# Shaping a minibinder for a Psychrobacter SMI1/KNR4 protein

Our target was an SMI1/KNR4 family protein from Psychrobacter, or possibly one domain of it. Its binding site combined exposed strands, loops rich in acidic residues, and a helical patch of tyrosines.

Target sequence: MKTNITGFGQLTNSEIEAFEKQYSINLPQEFRSFLMKYNGGKVYPETFVFHDKTDASSISYFLGIGLKEYYYNLSYTFDMFRDRVPNNLFPIARDPGGNLILVGLSGKELGKIYFWDHEFEADGNKPDMSNVHYLSSSLDTFLNELYEYGDHEIEDD

Starting minibinder, 64 residues: MKKLSSLEKSILFKKLFEFAKSEVSKSGFTEDEKKELLEEIIEKLVKYGFDKQVLEEEFFRIIK

Predicted structure:
């Protein structure tokens, strides 16, 4: 199933390079391409399952650069969470519960997609991987695996 | 308070968000009454482990 993406705009490569320079980071190519084409946005279908099938969630919106609504901006979210997520992971989207979808910036995590669970954030400790769950090997794979929640996915308990 | 999975939170959020949209659009609420309704819903969701700031950003768009 093809994912329908309703983007917030478009970016030039130089606008993304300015953001990268501001934060001293290098964004993975697949996410740079996503930003150039969509500059954040909403997706349909929006639901994803963890790679290990233990839980699922939905995407509220992907984040962008220079948007009028401050809460859609990468800068707003990164400033809030940068000392709370592992250094090699970068927030690219939010879910309704206040959790984050992250992309790996380098090494063996490069381009991989993760879920960061705010409820299990370590109090006063350095961020680690204990509240991070693997989602997908790449942004394109992640987007292609999105689905619409159905009735058979009812609440357990 | 019962602990919810991330999926259960997504389902609950969608249900209450649609409820809030419906109530605000159908009633003759004043702006203060609309805000009060949304704040009550937000407070209930926060008890389930939702992030208050994200909820405020999502819910208060209904009355913008």
């Amino acid at each position: 199933m093809k994912t329908n993406i309703t983007g917030f705009g478009q970016l030039t490569n130089s606008e993304i390079e300015a953001f990268e320079k501001q934060y001293s980071i290098n964004l993975p190519q697949e996410f740079r391409s996503f930003l150039m084409k969509y500059n954040g946005g909403k997706v349909y279908p929006e639901t994803f399952v963890f790679h290990d099938k233990t839980d699922a969630s939905s995407i509220s919106y992907f984040l962008g650069i220079g948007l009028k609504e401050y809460y859609y901006n990468l800068s707003y979210t990164f400033d809030m969470f940068r000392d709370r997520v592992p250094n090699n992971l970068f927030p690219i989207a939010r879910d309704p519960g206040g959790n984050l979808i992250l992309v790996g910036l380098s090494g063996k995590e490069l381009g991989k997609i993760y879920f960061w669970d705010h409820e299990f954030e370590a109090d006063g400790n350095k961020p680690d991987m204990s509240n991070v769950h693997y989602l997908s090997s790449s942004l394109d794979t992640f987007l292609n695996e999105l689905y619409e929640y159905g009735d058979h996915e009812i609440e357990d308990d | 308070m019962k602990k919810l999975s991330s999926l259960e939170k997504s389902i609950l959020f969608k249900k209450l968000f649609e409820f809030a949209k419906s109530e605000v659009s159908k009633s003759g609420f004043t702006e203060d009454e609309k805000k009060e309704l949304l704040e009550e819903i937000i407070e209930k969701l926060v008890k389930y482990g939702f992030d208050k700031q994200v909820l405020e950003e999502e819910f208060f768009r209904i009355i913008k």

The binder's first helix lay along the target's Asp55 to Ser58, a binder loop met the target's Pro96 and Gly97, and its third helix reached the tyrosines. All structures and outcomes here were predicted, not measured, and real binding may differ.

Each step made substitutions in the best binder so far, the working design, and was compared with it. Residues belong to the binder unless I assign them to the target.

## 1. Glu8→His and Arg61→Val

We began with Glu8→His and Arg61→Val, which came out behind in the prediction. Glu8, in the first helix, had no steady target contact. Arg61, in the third, had packed against the target's Tyr71 and hydrogen-bonded to its Tyr72. The variant could not be placed reliably, so its contacts and the responsible substitution remained unknown. We kept the starting design.

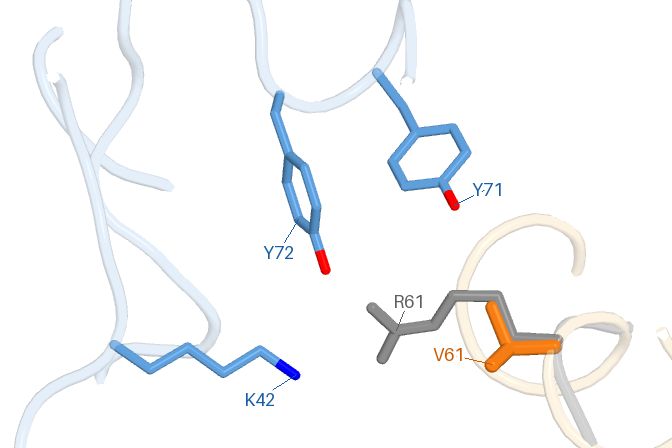
Arg61→Val, laid onto the earlier pose near target Lys42, Tyr71 and Tyr72, with the old side chain gray, the new one orange and target residues blue. The close-ups each come from a single predicted structure, whose polar contacts are dashed; the text goes by what most predictions agree on, which may be fewer bonds.

## 2. Ser6→Asn and Glu58→His

With Ser6→Asn and Glu58→His, computed binding went up sharply. In the first helix, Ser6 had hydrogen-bonded to the target's Asp55. Asn6 kept those bonds, added others to the target's Asn99 and Asp117, and packed against its Asp55 and Phe115. A neutral amide can both donate and accept hydrogen bonds, which plausibly suited this acidic pocket.

In the third helix, Glu58 had only grazed the target, whereas His58 packed against its Tyr61. Either change could have driven the gain, and both entered the working design.

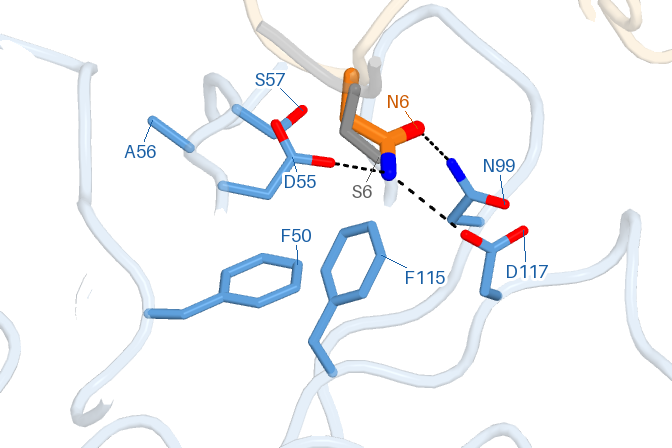
Ser6→Asn among target Asp55, Asn99, Phe115 and Asp117.

## 3. Asn6→Asp and Arg61→Glu

Asn6→Asp with Arg61→Glu was expected to give a weaker binder. Asp6 still hydrogen-bonded to the target's Asn99, but lost the bond to its Asp117 and put negative charge near its Asp55, Asp95, Asp117 and Glu119. Glu61 exchanged one like-charged target neighbor, Lys42, for another, Glu69. Repulsion at either position may have outweighed a new salt bridge from Lys64 to the target's Glu69. Neither substitution was kept.

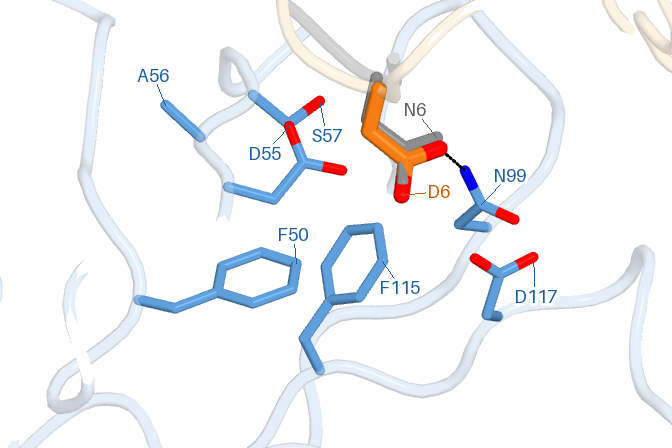
Asn6→Asp beside target Asp55, Asn99, Phe115 and Asp117.

## 4. Ser5→Thr

Ser5→Thr left computed binding about level. Both side chains, in the loop before the first helix, merely brushed the target's Asp55, so the extra methyl group apparently had little to engage. Ser5 stayed.

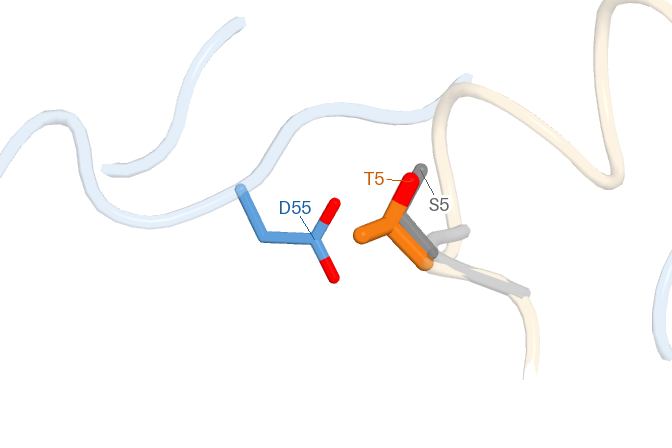
Ser5→Thr near target Asp55.

## 5. Asp51→Ser and Arg61→Gln

Asp51→Ser and Arg61→Gln were together predicted to be harmless. Loop position 51 hydrogen-bonded to the target's Gly97 backbone to backbone, which serine could do just as well. Gln61 removed the positive charge near the target's Lys42 and hydrogen-bonded to its Tyr71 instead of its Tyr72. With no net gain, the working design stood.

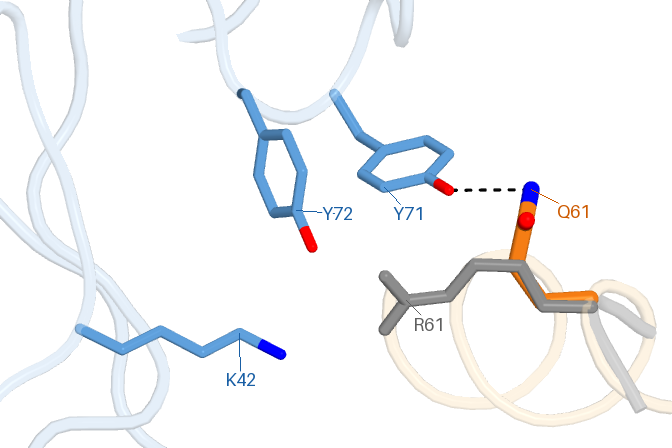
Arg61→Gln near target Lys42, Tyr71 and Tyr72.

## 6. Phe13→Leu and Glu57→Ile

The combination of Phe13→Leu and Glu57→Ile was predicted to destabilize the complex severely. Leu13, in the first helix, still touched the target's Pro96. Ile57, in the third, packed among the target's Tyr61, Tyr71 and Tyr72, but could not reproduce glutamate's hydrogen bond to its Tyr76. Asn6 and Leu7 also lost backbone hydrogen bonds to the target's Asp55, although Asp51 gained contacts. This step could not apportion the loss, and we dropped both changes.

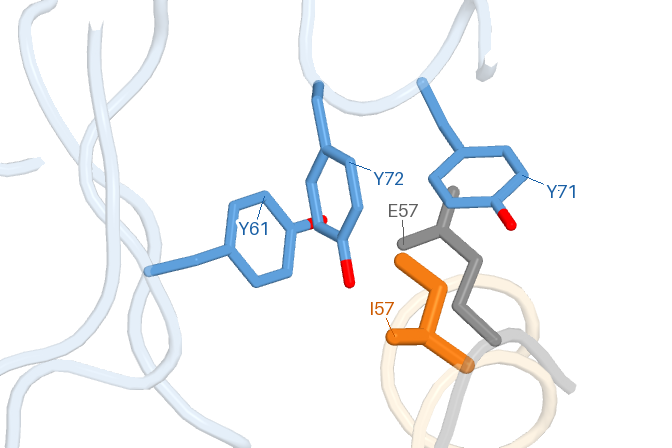
Glu57→Ile near target Tyr61, Tyr71 and Tyr72, with the old binder laid onto the new pose.

## 7. Val54→Ser

Val54→Ser was predicted to be helpful. Val54, in the third helix, had packed against the target's Gly98, while serine only skimmed the target loop there. The gains appeared nearby: Glu57 formed a salt bridge with the target's Arg94 and packed against its Tyr76, and His58 hydrogen-bonded to its Ser60. Perhaps the smaller side chain let the helix settle into a better position. Ser54 was carried forward.

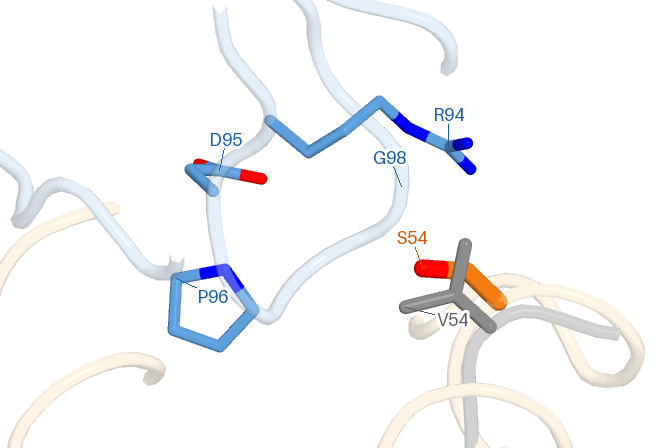
Val54→Ser facing target Arg94, Asp95, Pro96 and Gly98.

## 8. Ser10→Glu and Phe50→Leu

Ser10→Glu plus Phe50→Leu came out roughly even in the prediction. Ser10, in the first helix, had hydrogen-bonded to the target's Ser57 and Ser58. Glutamate held only its Ser58 and approached its like-charged Glu46. In the binder's loop, Leu50 retained the target's Gly97 but let go of its Pro96. New hydrogen bonds from Ser54 to the target's backbone may have compensated. We retained neither substitution.

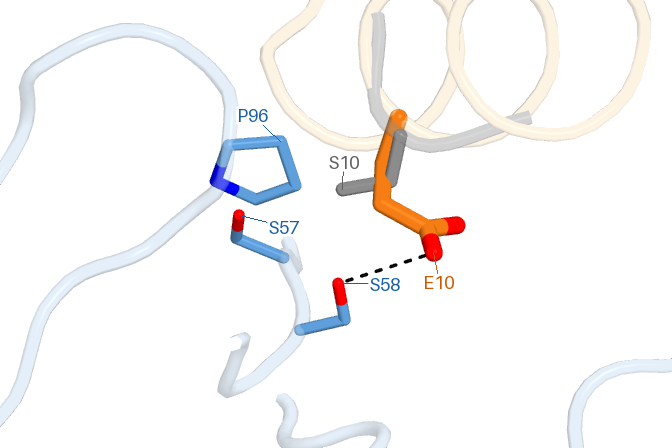
Ser10→Glu near target Ser57, Ser58 and Pro96.

## 9. Lys52→Gly

Computed binding hardly moved with Lys52→Gly. This third-helix position had no steady target contact before or after, and even glycine, which tends to loosen helices, was tolerated. Lys52 remained.

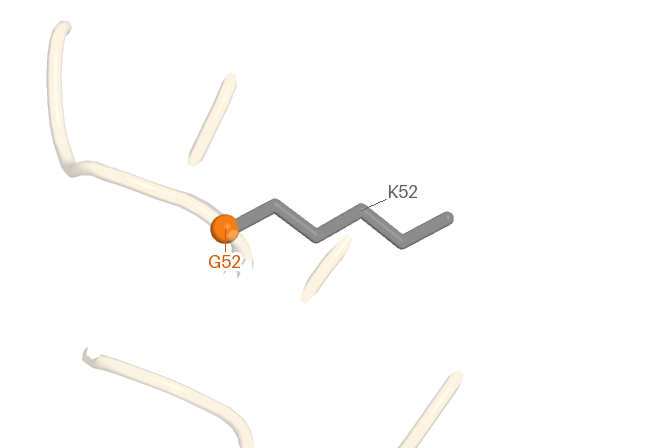
Lys52→Gly, with no target residue close enough to draw.

## 10. Arg61→Lys

Arg61→Lys was predicted to be neutral. Lysine preserved the packing against the target's Tyr71 and the positive charge near its Lys42, and hydrogen-bonded to its Tyr72. Ser10 and His58 lost some contact, at no evident net cost. The working design was unchanged.

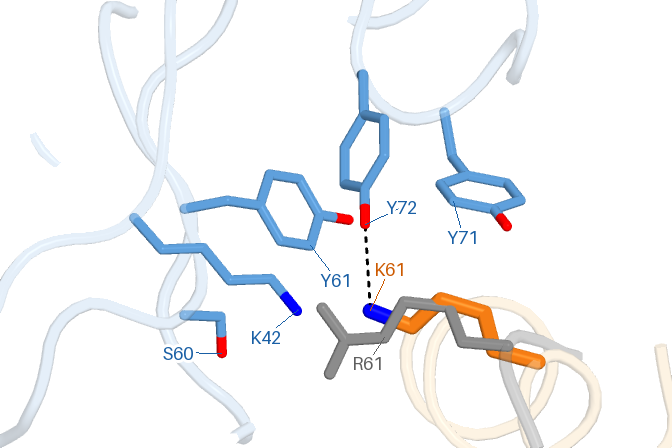
Arg61→Lys near target Lys42, Tyr71 and Tyr72.

## 11. Phe13→Leu

On its own, Phe13→Leu was expected to make a much weaker binder. Leucine still packed against the target's Pro96, but Phe50 lost that same proline, Ser10 lost its bond to the target's Ser58 backbone, and Glu57 no longer packed against the target's Tyr76. Aromatic faces stack well on proline, and the ring may also have braced neighboring contacts. This substitution might therefore have been enough to explain step 6. We kept Phe13.

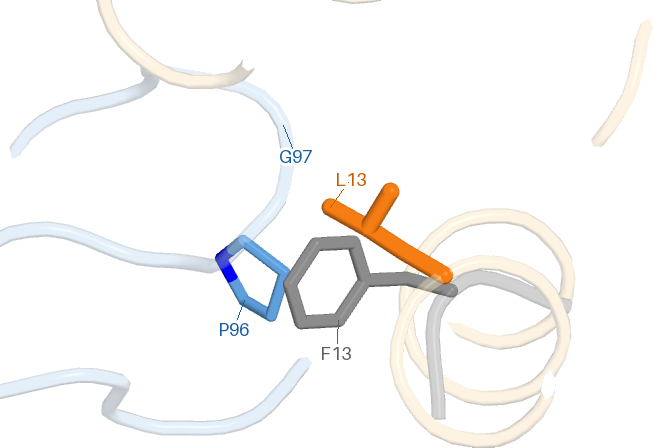
Phe13→Leu beside target Pro96 and Gly97.

## 12. Lys9→Leu

With Lys9→Leu, computed binding went down. Lys9 had reached from the first helix to form a salt bridge with the target's Glu119. Leucine found no steady partner, and neighboring Ser10 lost hydrogen bonds to the target's strand. The charge pair probably helped hold this helix in place, and Lys9 stayed.

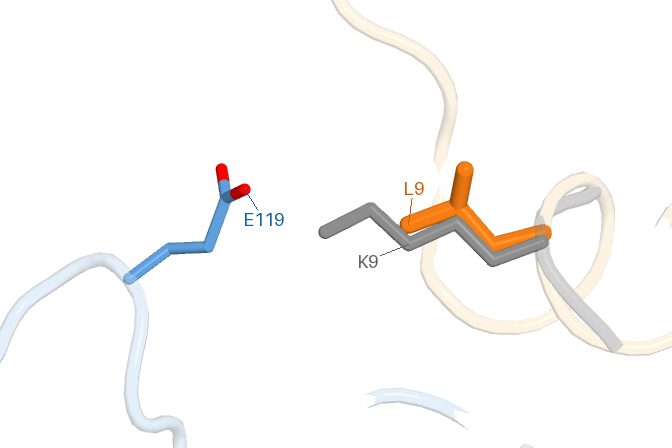
Lys9→Leu near target Glu119.

## 13. Phe13→Met

Phe13→Met came out far behind in the prediction. Methionine also reached the target's Pro96, but His58 lost its packing against the target's Ser60, Tyr61 and Pro96. As with leucine, the local contact survived while others gave way, suggesting that ring shape mattered beyond hydrophobicity. Methionine was set aside.

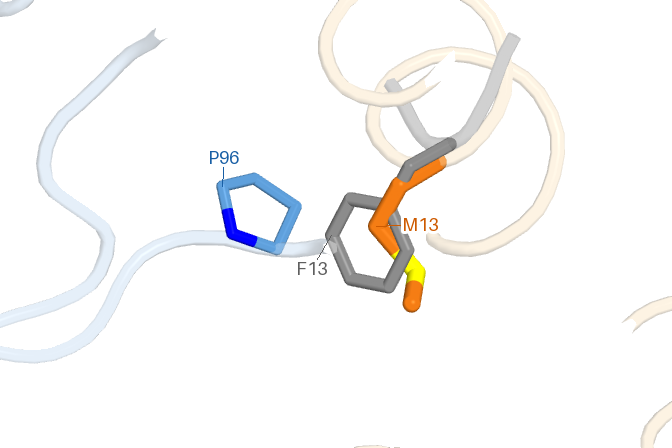
Phe13→Met against target Pro96.

## 14. Ser10→His and Phe50→His

Together, Ser10→His and Phe50→His were predicted to be very harmful. His10 held the target's Ser58 but lost its Ser57, and His50 kept its Gly97 but lost its Pro96. These changes resembled those tolerated in step 8, so the contacts did not explain the difference. A bulky ring at 10 or a polar one at 50 might have been responsible. Both were discarded.

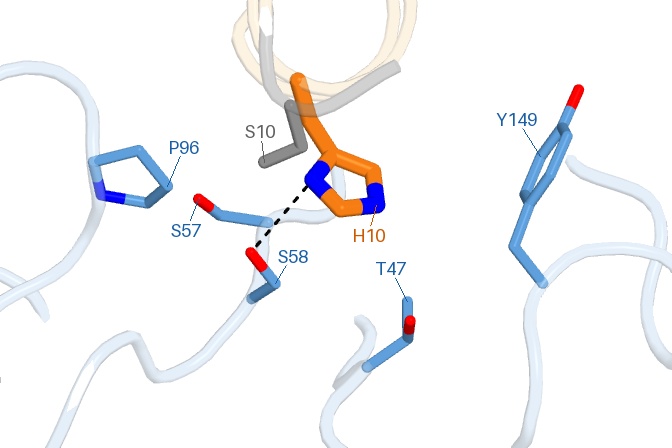
Ser10→His near target Thr47, Ser57, Ser58, Pro96 and Tyr149.

## 15. Asn6→Arg and Glu57→Val

Computed binding fell steeply with Asn6→Arg and Glu57→Val. No dependable pose emerged, so any explanation was tentative. Arginine may have been too large for asparagine's pocket despite its complementary charge, and valine could not supply glutamate's polar bonds to the target's Tyr76 and Arg94. The working design stood.

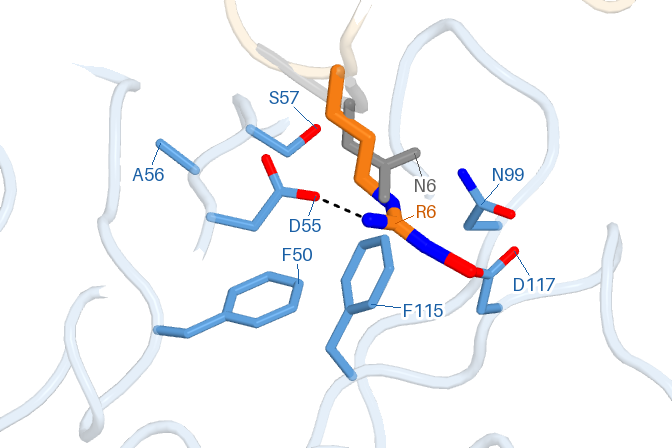
Asn6→Arg near target Asp55, Asn99, Phe115 and Asp117.

## 16. Leu55→Ala and Arg61→Trp

Leu55→Ala with Arg61→Trp was predicted to stabilize the complex. Leu55, in the third helix, had scarcely reached the target's Pro96, while Arg61 had packed against its Tyr71 and Tyr72. Neither replacement made a steady target contact, leaving the gain unexplained. Removing the charge near the target's Lys42 seemed insufficient, since glutamine had done that in step 5 without net benefit. Both substitutions joined the working design.

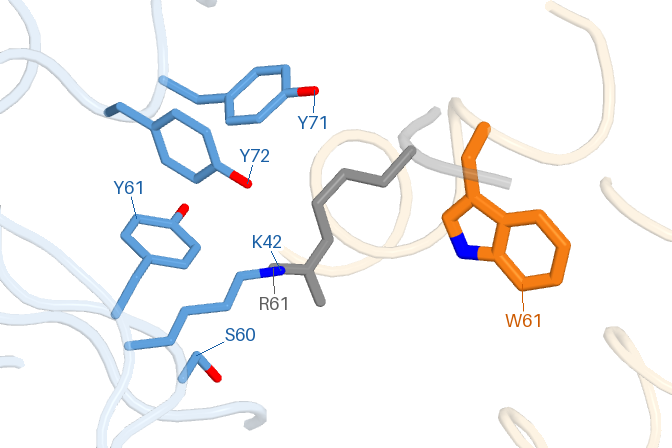
Arg61→Trp near target Lys42, Tyr61, Tyr71 and Tyr72.

## 17. Asn6→Glu and Glu57→Met

Asn6→Glu and Glu57→Met gave what was expected to be a far weaker binder. Glu6 lost the hydrogen bond to the target's Asp117 and placed negative charge near that residue and the target's Asp95. Met57 still packed against the target's Tyr71 and Tyr76, but lost the hydrogen bond to the latter and the salt bridge to its Arg94. The whole binder shifted. Either substitution could have contributed, and neither was kept.

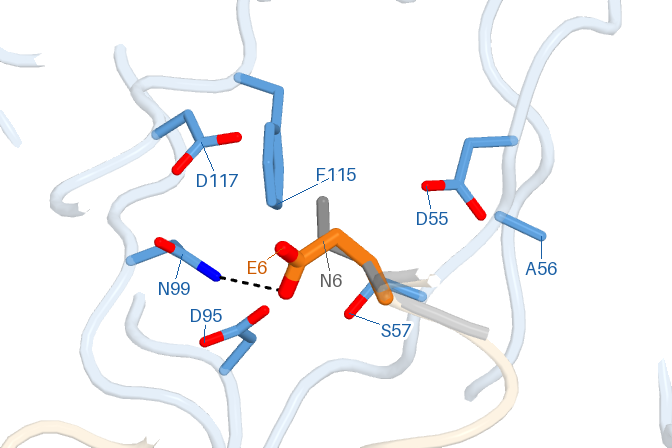
Asn6→Glu among target Asp55, Asp95, Asn99, Phe115 and Asp117.

## What this target asks of a binder

The best design came from step 16 and carried Ser6→Asn, Val54→Ser, Leu55→Ala, Glu58→His and Arg61→Trp. It came out far ahead of the start in the prediction, with a confidently modelled interface.

Final sequence: MKKLSNLEKSILFKKLFEFAKSEVSKSGFTEDEKKELLEEIIEKLVKYGFDKQSAEEHFFWIIK

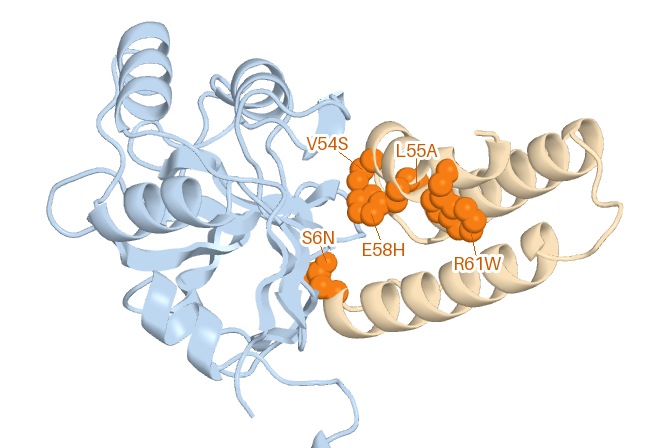
The final complex, with the target pale blue, the binder pale orange and side chains that differ from the start as orange spheres.

In the first helix, the predictions favored an aromatic Phe13 against the target's Pro96 and a positive Lys9 opposite its Glu119, each supported by single substitutions. They also favored a compact, neutral Asn6 in the target's acidic pocket. Ser10 bonded to the target's strand, while hydrophobic Leu7 and Ile11 packed against its Tyr149, though these two were never varied.

In the loop, Phe50 covered the target's Pro96 and Gly97, and Gly49 and Asp51 contributed backbone hydrogen bonds. In the third helix, the predictions favored a small Ser54, a Glu57 able to bond with the target's Tyr76 and Arg94, and a His58 ring against its Ser60 and Tyr61. Positions 5 and 52 tolerated change, and position 61 needed no steady contact.

The predictions most clearly disfavored leucine or methionine at 13 and leucine at 9. They also weighed against charge at 6, hydrophobic replacements at 57, and histidines at 10 and 50, although those were only ever tried in pairs.